Researcher: The target is a PemK/MazF family toxin from a type II toxin-antitoxin system. Its sequence is: MFSDKRRGDIWWMVDTHRKPADTCLIRGDRPVIVVSSDSANQTGNTVTVVPMTSSPARLARGDGYCDNVLLLGYGEPSMALPRQVHGADRADLQQYLGHLTDADMRRLDAALQSALGL

The starting binder is an antibody Fv: VH: QVQLQQPGAELVQPGTSVRLSCKASGYNFDFLTMHWVKQRPGQGLEWIGEINAGDGQLNYNEKFKTKATLTVDKSSSTAYMQLSSLTSEDSAVYYCTRASLDTMSFGYWGQGTLVTVSA VL: DIQMTQSPASLSASVGETVTITCRASGNTSLPFAWYQQKQGKSPQLLVYNRDDGEDGVPSRFSGSESGTQYSLKINSLQPEDFGSYYCQHYQNFTYTFGSGTKLELK

Predicted complex (target, then binder):
């Protein structure tokens, strides 16, 4: 068993895949939400994550994407970006920050379903 | 609004222990890590250690591993640091500080507790 | 253990001048490199963190830069509220390390 990462955990992730400055993708070290299943998290070297941002510019524009999820009570106002869900190396999740409430995880689940056409 | 409340001062005798408190409000205490920082009068900042209230994870500066013990009380949203075997070298201001979500740098600071170890 | 060298230890400058404070680390940081300002009798305050896209939070006259393991804080057009002490901060191996400090005094 390798997993100390659970679905709904918020971790600080080191960004080991440098992106060009002109990318449309969120970049840089940042908090991420683990969304892969607990069974997958126990057996693999990767996890699936949704990035978060507290950027004022992104928070202001985030209402243009109906599947983004505003998160309050986790330090600063933040927004989950389910359209940017991606795989990550387990080792890049380096510092545990906390865990989503069940209610916020349900909101993120619904947003992921919408973002992915499921 | 995030606030970290610390008592202003503690006067203590050499060889004893003291427990410093840091009461957090304005955010979910189980989220992010709480850090402690020492500053002797007229001197710089020294990081002591950190504790995550959510999972209890601890990391200490090696210099302070036998001096400081970090704990939390989740029900009162309070972090504690116990300093043991006090000497005059322990006379300092002790800050609690919380990381910022965006940077994991110390964005929120208590006002500090001045510990004076009387001779 | 990371060794940090912060220079200068003290610096006198006039309002309107531009100054630069430097920290050299013995190794790379694995979290954002940070700068703190501390005014007499007050708690430290976070001043600059690693650049990130779309991030703000410090006045534009403050800028950080890095070259290898050397990190610099530049303060353009000093204001009266800028004097005090400045500390850099490094993180590696689950350990935060502060620089020794730079006292910025009004000339």
């Amino acid at each position: 068993m390798f997993s100390d990462k659970r679905r709904g955990d918020i971790w600080w992730m080191v960004d080991t895949h440098r992106k060009p400055a002109d990318t449309c993708l969120i970049r840089g070290d940042r908090p991420v939400i683990v969304v892969s299943s607990d069974s997958a998290n126990q057996t693999g070297n990767t996890v699936t994550v949704v990035p978060m941002t507290s950027s004022p510019a992104r928070l202001a524009r985030g209402d243009g994407y109906c599947d983004n999820v505003l998160l309050l009570g986790y330090g600063e106002p933040s927004m989950a970006l389910p359209r940017q869900v991606h795989g990550a190396d387990r080792a890049d999740l380096q510092q545990y920050l906390g865990h989503l409430t069940d209610a916020d995880m349900r909101r993120l689940d619904a947003a992921l379903q919408s973002a992915l056409g499921l | 609004q995030v606030q970290l409340q610390q008592p202003g001062a503690e006067l203590v005798q050499p060889g004893t222990s003291v427990r410093l408190s840091c009461k957090a409000s304005g955010y979910n205490f189980d989220f992010l890590t709480m850090h402690w920082v020492k500053q002797r009068p007229g001197q710089g900042l020294e990081w002591i250690g950190e504790i995550n209230a959510g999972d209890g994870q601890l990391n200490y500066n090696e210099k302070f591993k036998t001096k400081a013990t970090l704990t939390v009380d989740k029900s009162s949203s309070t972090a504690y640091m116990q300093l043991s075997s006090l000497t005059s070298e322990d006379s300092a201001v002790y800050y609690c500080t919380r990381a910022s979500l965006d940077t994991m740098s110390f964005g929120y600071w208590g006002q500090g507790t001045l510990v004076t170890v009387s001779a | 253990d990371i060794q940090m060298t912060q220079s200068p230890a003290s610096l006198s400058a006039s309002v309107g001048e531009t100054v630069t404070i430097t920290c050299r680390a013995s190794g790379n940081t694995s979290l954002p490199f940070a700068w703190y300002q501390q005014k007499q009798g007050k708690s430290p305050q976070l001043l600059v963190y690693n650049r990130d896209d779309g991030e703000d939070g410090v006045p534009s006259r403050f800028s950080g830069s890095e070259s290898g393991t050397q990190y610099s804080l530049k303060i353009n057009s000093l204001q009266p509220e800028d004097f005090g002490s400045y500390y850099c901060q490094h993180y590696q191996n689950f350990t935060y390390t502060f620089g020794s400090g730079t006292k910025l005094e009004l000339k």

Where is the site?

Modeller: It spans several target strands and their neighbouring loops, mixing aromatic, aliphatic and charged side chains. All structures and binding effects here are computed, not measured. Numbering runs sequentially along each chain, and "the parent" means the best design so far.

Researcher: In the first round, which direction does binding move with heavy F31S+D102S?

Modeller: Sharply upward in the prediction, so this becomes the parent. Heavy Phe31 rests against target Ile10, Tyr74, Leu97 and Gly98. Serine keeps Tyr74 and hydrogen-bonds to the target His99 backbone through both its backbone and its hydroxyl. Heavy Asp102 contacts target Ser54, which its replacement only grazes. The antibody shifts, bringing heavy Tyr27 onto target Tyr74 and heavy Asn28 onto target Gly73, while heavy Leu32 releases target Leu97. Neither substitution can take sole credit.

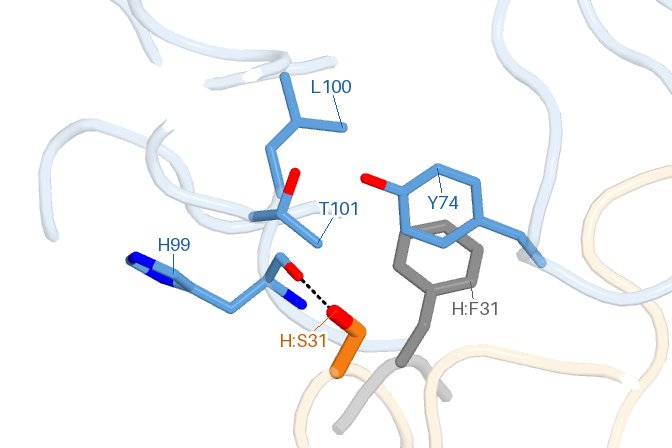
Heavy F31S, old side chain gray and new orange, with target Tyr74, His99 and Thr101 in blue. Here and below, any dashes link polar atoms that lie close in one sampled model; some don't hold up in repeat predictions, and the text doesn't count them.

Researcher: Does heavy S31L + light L31R make the binder stick better?

Modeller: No, predicted binding worsens. Heavy Leu31 touches target Tyr74 and Thr101 but has no hydroxyl to bond with His99. Light Arg31 trades leucine's contact with target Gln94 for Val14 and a salt bridge to Asp29. The lost hydrogen bond may outweigh that gain, though the effects aren't separated.

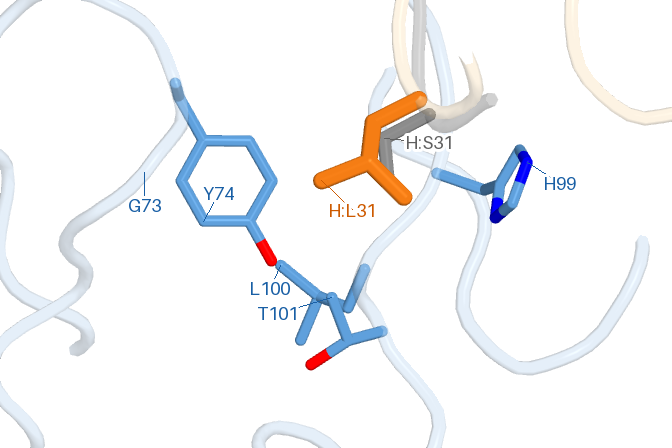
Heavy S31L beside target Tyr74, His99 and Thr101.

Researcher: Is heavy S31D + light D52Q stronger or weaker than the parent?

Modeller: Much weaker, as modelled. In the parent, light Asp52 hydrogen-bonds with target Arg30 and Ser54, and heavy Ser31 with target His99. The variant has no reliable predicted placement, so its contacts are unknown. A carboxylate might sit poorly where serine meets the target backbone, but that is conjecture.

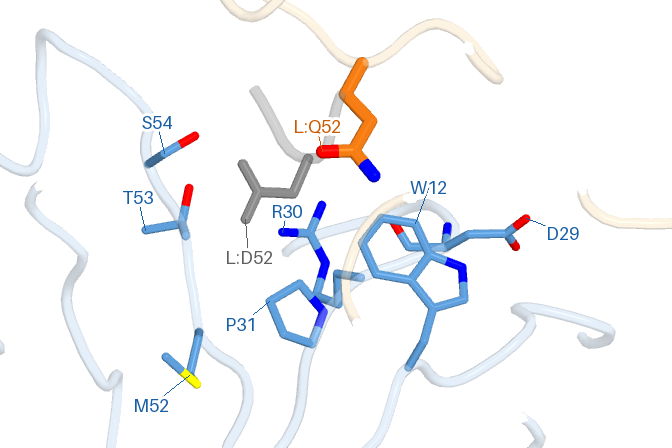
Light D52Q overlaid on the parent's pose, near target Arg30, Pro31 and Ser54.

Researcher: If heavy N28I were the only difference, would binding remain the same?

Modeller: Yes, it is expected to stay about level. Isoleucine loses asparagine's side-chain hydrogen bond to target Gly73 but keeps the backbone pairing there and the packing against Gly73 and Thr101. The amide appears dispensable.

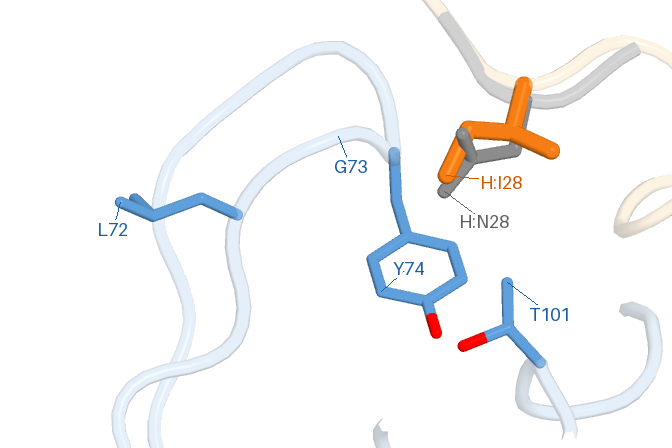
Heavy N28I beside target Gly73 and Thr101.

Researcher: Does light P32Q sacrifice binding strength?

Modeller: No, predicted strength is preserved. Proline only brushes target Asp29, whereas glutamine lies against target Trp12. Meanwhile light Leu31 leaves target Gln94 and light Asp52 leaves target Arg30, so gains and losses may cancel. Ties like this aren't carried forward.

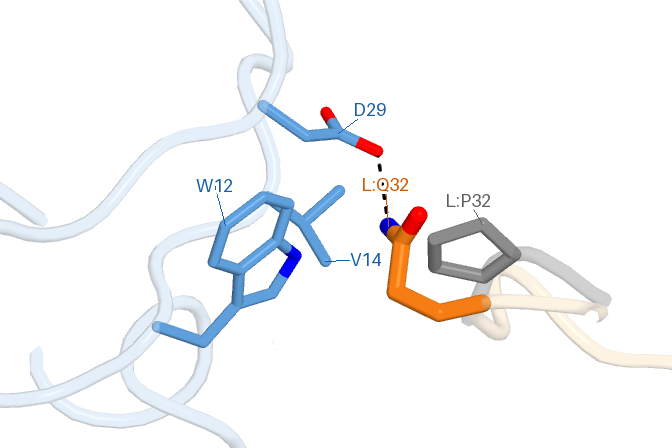
Light P32Q with target Trp12, Val14 and Asp29.

Researcher: Would I regret ordering light D52M?

Modeller: Not really; computed binding is about unchanged. Aspartate nestles against target Arg30, Pro31, Thr53 and Ser54, with hydrogen bonds, while methionine merely skims target Asp29. That polar network apparently adds little, perhaps because it only repays the cost of taking aspartate out of water.

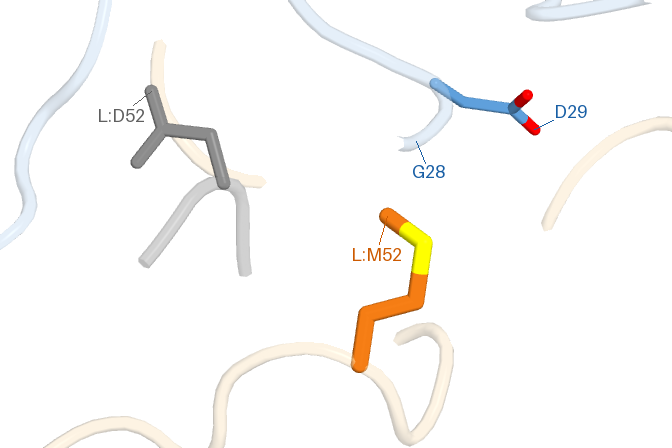
Light D52M near target Gly28 and Asp29.

Researcher: Which way does binding go with heavy S31G?

Modeller: Downward, the prediction says. Glycine keeps the backbone pairing with target His99 but loses the hydroxyl's bond and the contact with target Tyr74. This round isolates the position and suggests that serine's side chain matters, although glycine's flexibility could also cost something.

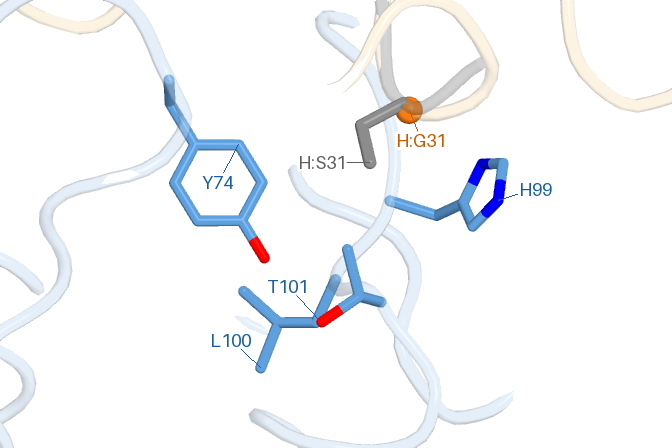
Heavy S31G beside target Tyr74 and His99.

Researcher: Does light F94T+Y96T improve the grip?

Modeller: No, modelled binding stays roughly where it is. Light Phe94 covers target Phe2, Ser3 and Trp11; threonine keeps Trp11 and adds a backbone bond to target Gln94. Light Tyr96 hydrogen-bonds to target Gln95, while its replacement makes no lasting contact. The rings seem replaceable together, possibly because new bonds compensate.

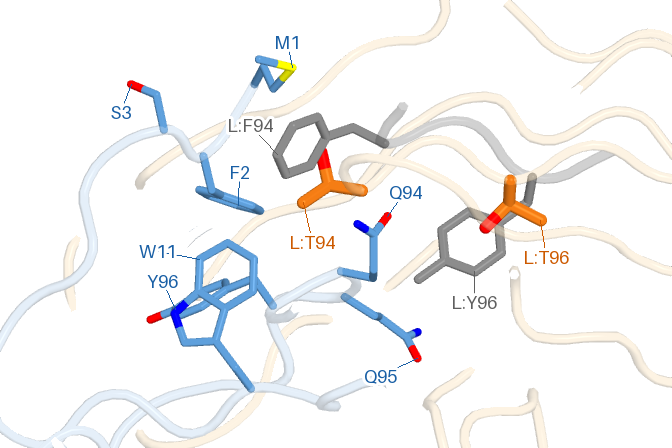
Light F94T+Y96T with target Phe2, Trp11, Gln94 and Gln95.

Researcher: Is heavy D55Y a stronger or weaker binder than the parent?

Modeller: Neither; it is predicted to be about on par. Aspartate's salt bridge to target Arg6 gives way to tyrosine packing against Arg6 and His99, and heavy Gln57 gains a hydrogen bond to that arginine. It looks like an even exchange.

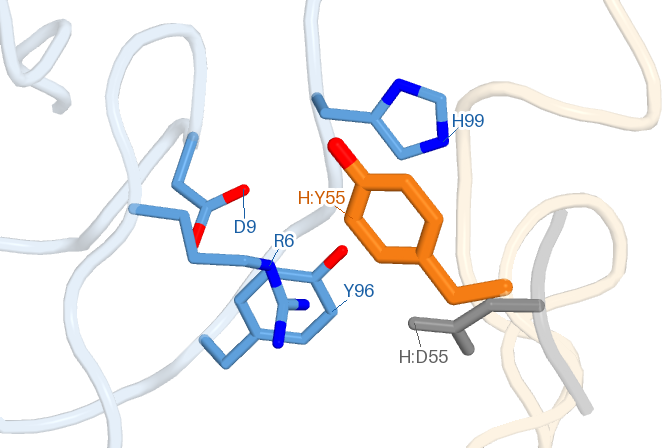
Heavy D55Y near target Arg6 and His99.

Researcher: With only heavy N28H+D55N changed, would binding hold steady?

Modeller: Yes, approximately, in the prediction. Heavy His28 retains the backbone pairing with target Gly73, adds a bond to the target Leu72 backbone and reaches Tyr74. Uncharged heavy Asn55 gives up the salt bridge and scarcely meets target Arg6. The effects may offset each other, or both may be small.

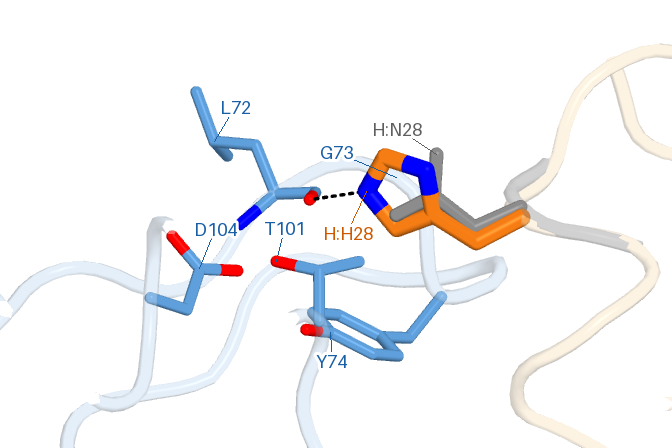
Heavy N28H with target Leu72, Gly73 and Tyr74.

Researcher: Does heavy S31I + light D53L cost any strength?

Modeller: Yes, the predicted loss is large. Like leucine, heavy Ile31 contacts target Tyr74 and Thr101 without a side-chain bond to His99, and heavy Asn28 loses its side-chain bond to target Gly73. Light Leu53 drops aspartate's contact with target Ser55. A branched side chain may crowd the heavy-chain loop, but either substitution could contribute.

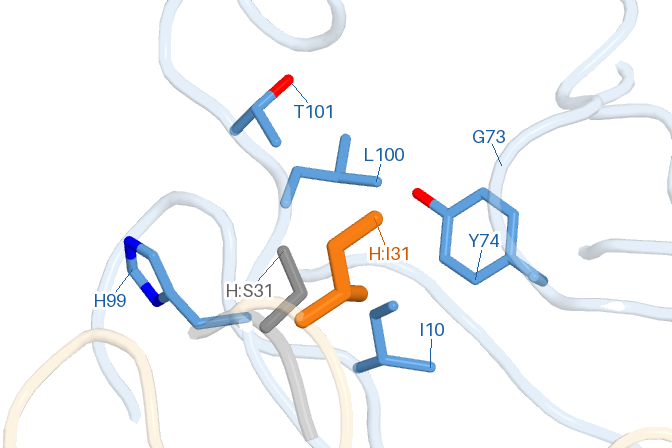
Heavy S31I beside target Tyr74, His99 and Thr101.

Researcher: Binding-wise, is heavy Y27I an order I'd regret?

Modeller: Probably; computed binding gets far worse. Both side chains touch target Tyr74, but with isoleucine, hydrogen bonds disappear between heavy Arg98 and target Tyr74, heavy Met104 and target Gln95, and light Asp52 and target Arg30. Heavy Ser102 does gain one to target Glu76. My inference is that the tyrosine helps seat the wider interface.

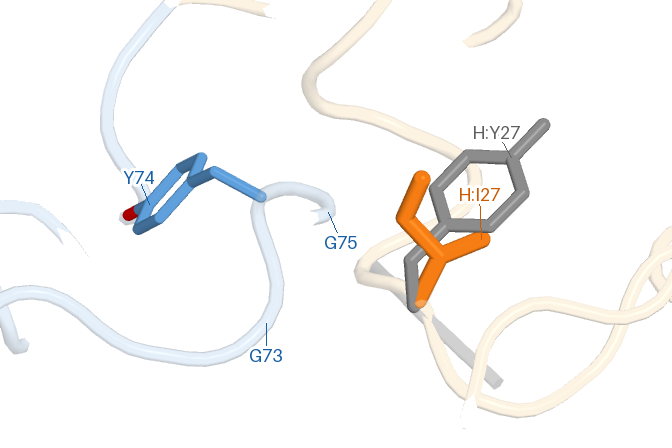
Heavy Y27I with target Gly73, Tyr74 and Gly75.

Researcher: Where does heavy N52F take binding?

Modeller: Upward, as predicted, and this becomes the parent. Asparagine touches target Phe2 and Tyr96, hydrogen-bonding to the latter. Phenylalanine forfeits that bond, keeps both neighbours and extends to target Gly98 and His99, so a ring plausibly suits this aromatic patch. Light Asn50 also gains a bond to target Asp29. Heavy Thr33 pairs with the target Leu97 backbone, though that also occurs in rounds without improvement.

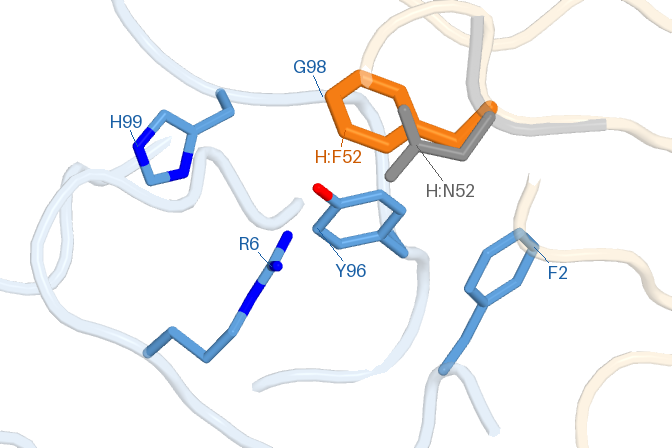
Heavy N52F among target Phe2, Tyr96, Gly98 and His99.

Researcher: Does heavy Y108K help the antibody hold on?

Modeller: No, it weakens modelled binding. Tyrosine only lightly meets target Gly75 and Glu76, and lysine finds no stable partner despite the nearby negative charge. Such faint contacts don't explain the drop.

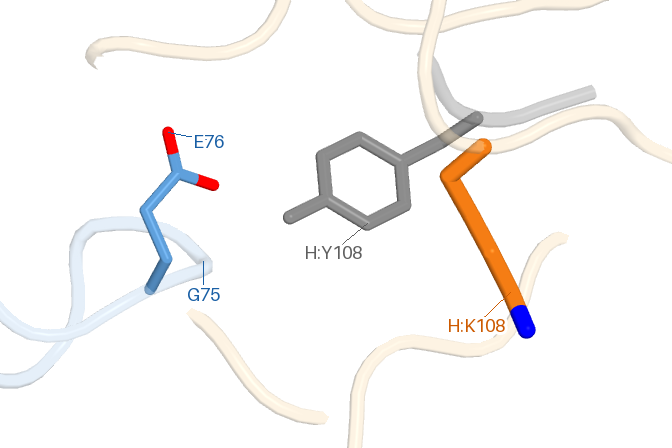
Heavy Y108K near target Gly75 and Glu76.

Researcher: Does heavy L101Y + light D53T come out stronger or weaker?

Modeller: Far weaker, by prediction. Heavy Leu101 sits against target Tyr74, Glu76 and Leu97. Tyrosine keeps these and adds target Met52, Ser78 and a bond to the Glu76 backbone. However, light Thr53 loses target Ser55, and light Asp52 parts from target Arg30, Pro31 and the Ser54 backbone. The larger ring may displace that light-chain loop, or threonine may disturb it directly.

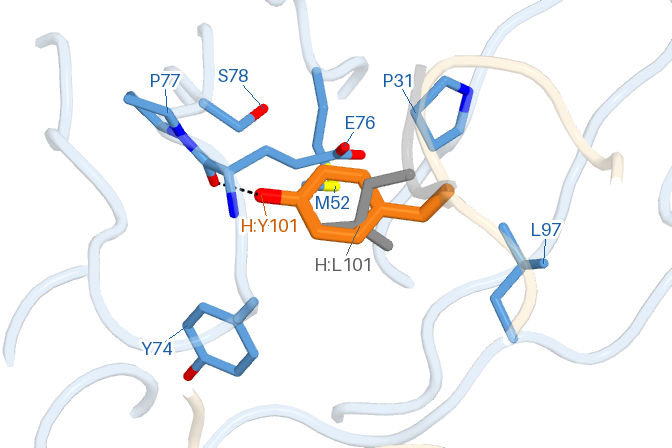
Heavy L101Y with target Met52, Tyr74, Glu76, Ser78 and Leu97.

Researcher: Which design is best overall?

Modeller: The one carrying heavy F31S+N52F+D102S, predicted to bind far better than the start, with a confidently modelled interface: VH: QVQLQQPGAELVQPGTSVRLSCKASGYNFDSLTMHWVKQRPGQGLEWIGEIFAGDGQLNYNEKFKTKATLTVDKSSSTAYMQLSSLTSEDSAVYYCTRASLSTMSFGYWGQGTLVTVSA VL: DIQMTQSPASLSASVGETVTITCRASGNTSLPFAWYQQKQGKSPQLLVYNRDDGEDGVPSRFSGSESGTQYSLKINSLQPEDFGSYYCQHYQNFTYTFGSGTKLELK

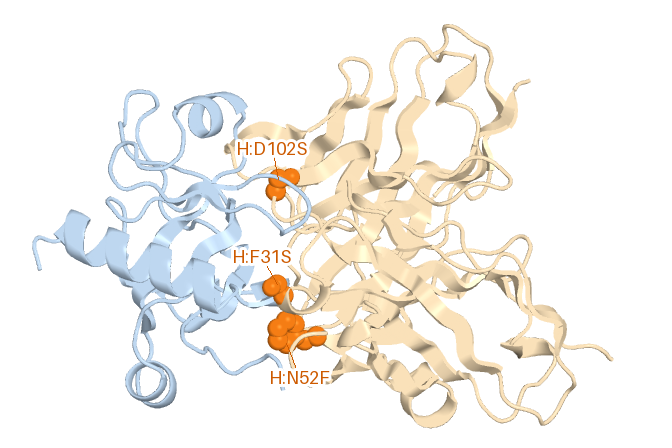
The final complex, target pale blue and binder pale orange, with heavy F31S+N52F+D102S as orange spheres.

Researcher: What does this target want from a binder?

Modeller: The predictions favor serine at heavy 31, small and able to bond to the target His99 backbone, tyrosine at heavy 27 beside target Tyr74, and phenylalanine at heavy 52 against target Phe2 and Tyr96. In the favored design, heavy Arg98, Ser100 and the Leu101 backbone also supply charge and hydrogen bonds to target Glu76. Heavy 28 and 55 and light 32, 52, 94 and 96 each tolerate some change without predicted gain.

The predictions argue against glycine at heavy 31, isoleucine at heavy 27 and lysine at heavy 108. On evidence from paired substitutions only, they also discourage bulk or negative charge at heavy 31, enlarging heavy Leu101 and replacing light Asp53. Extra contacts at one position are worth judging against what the rest of the interface loses.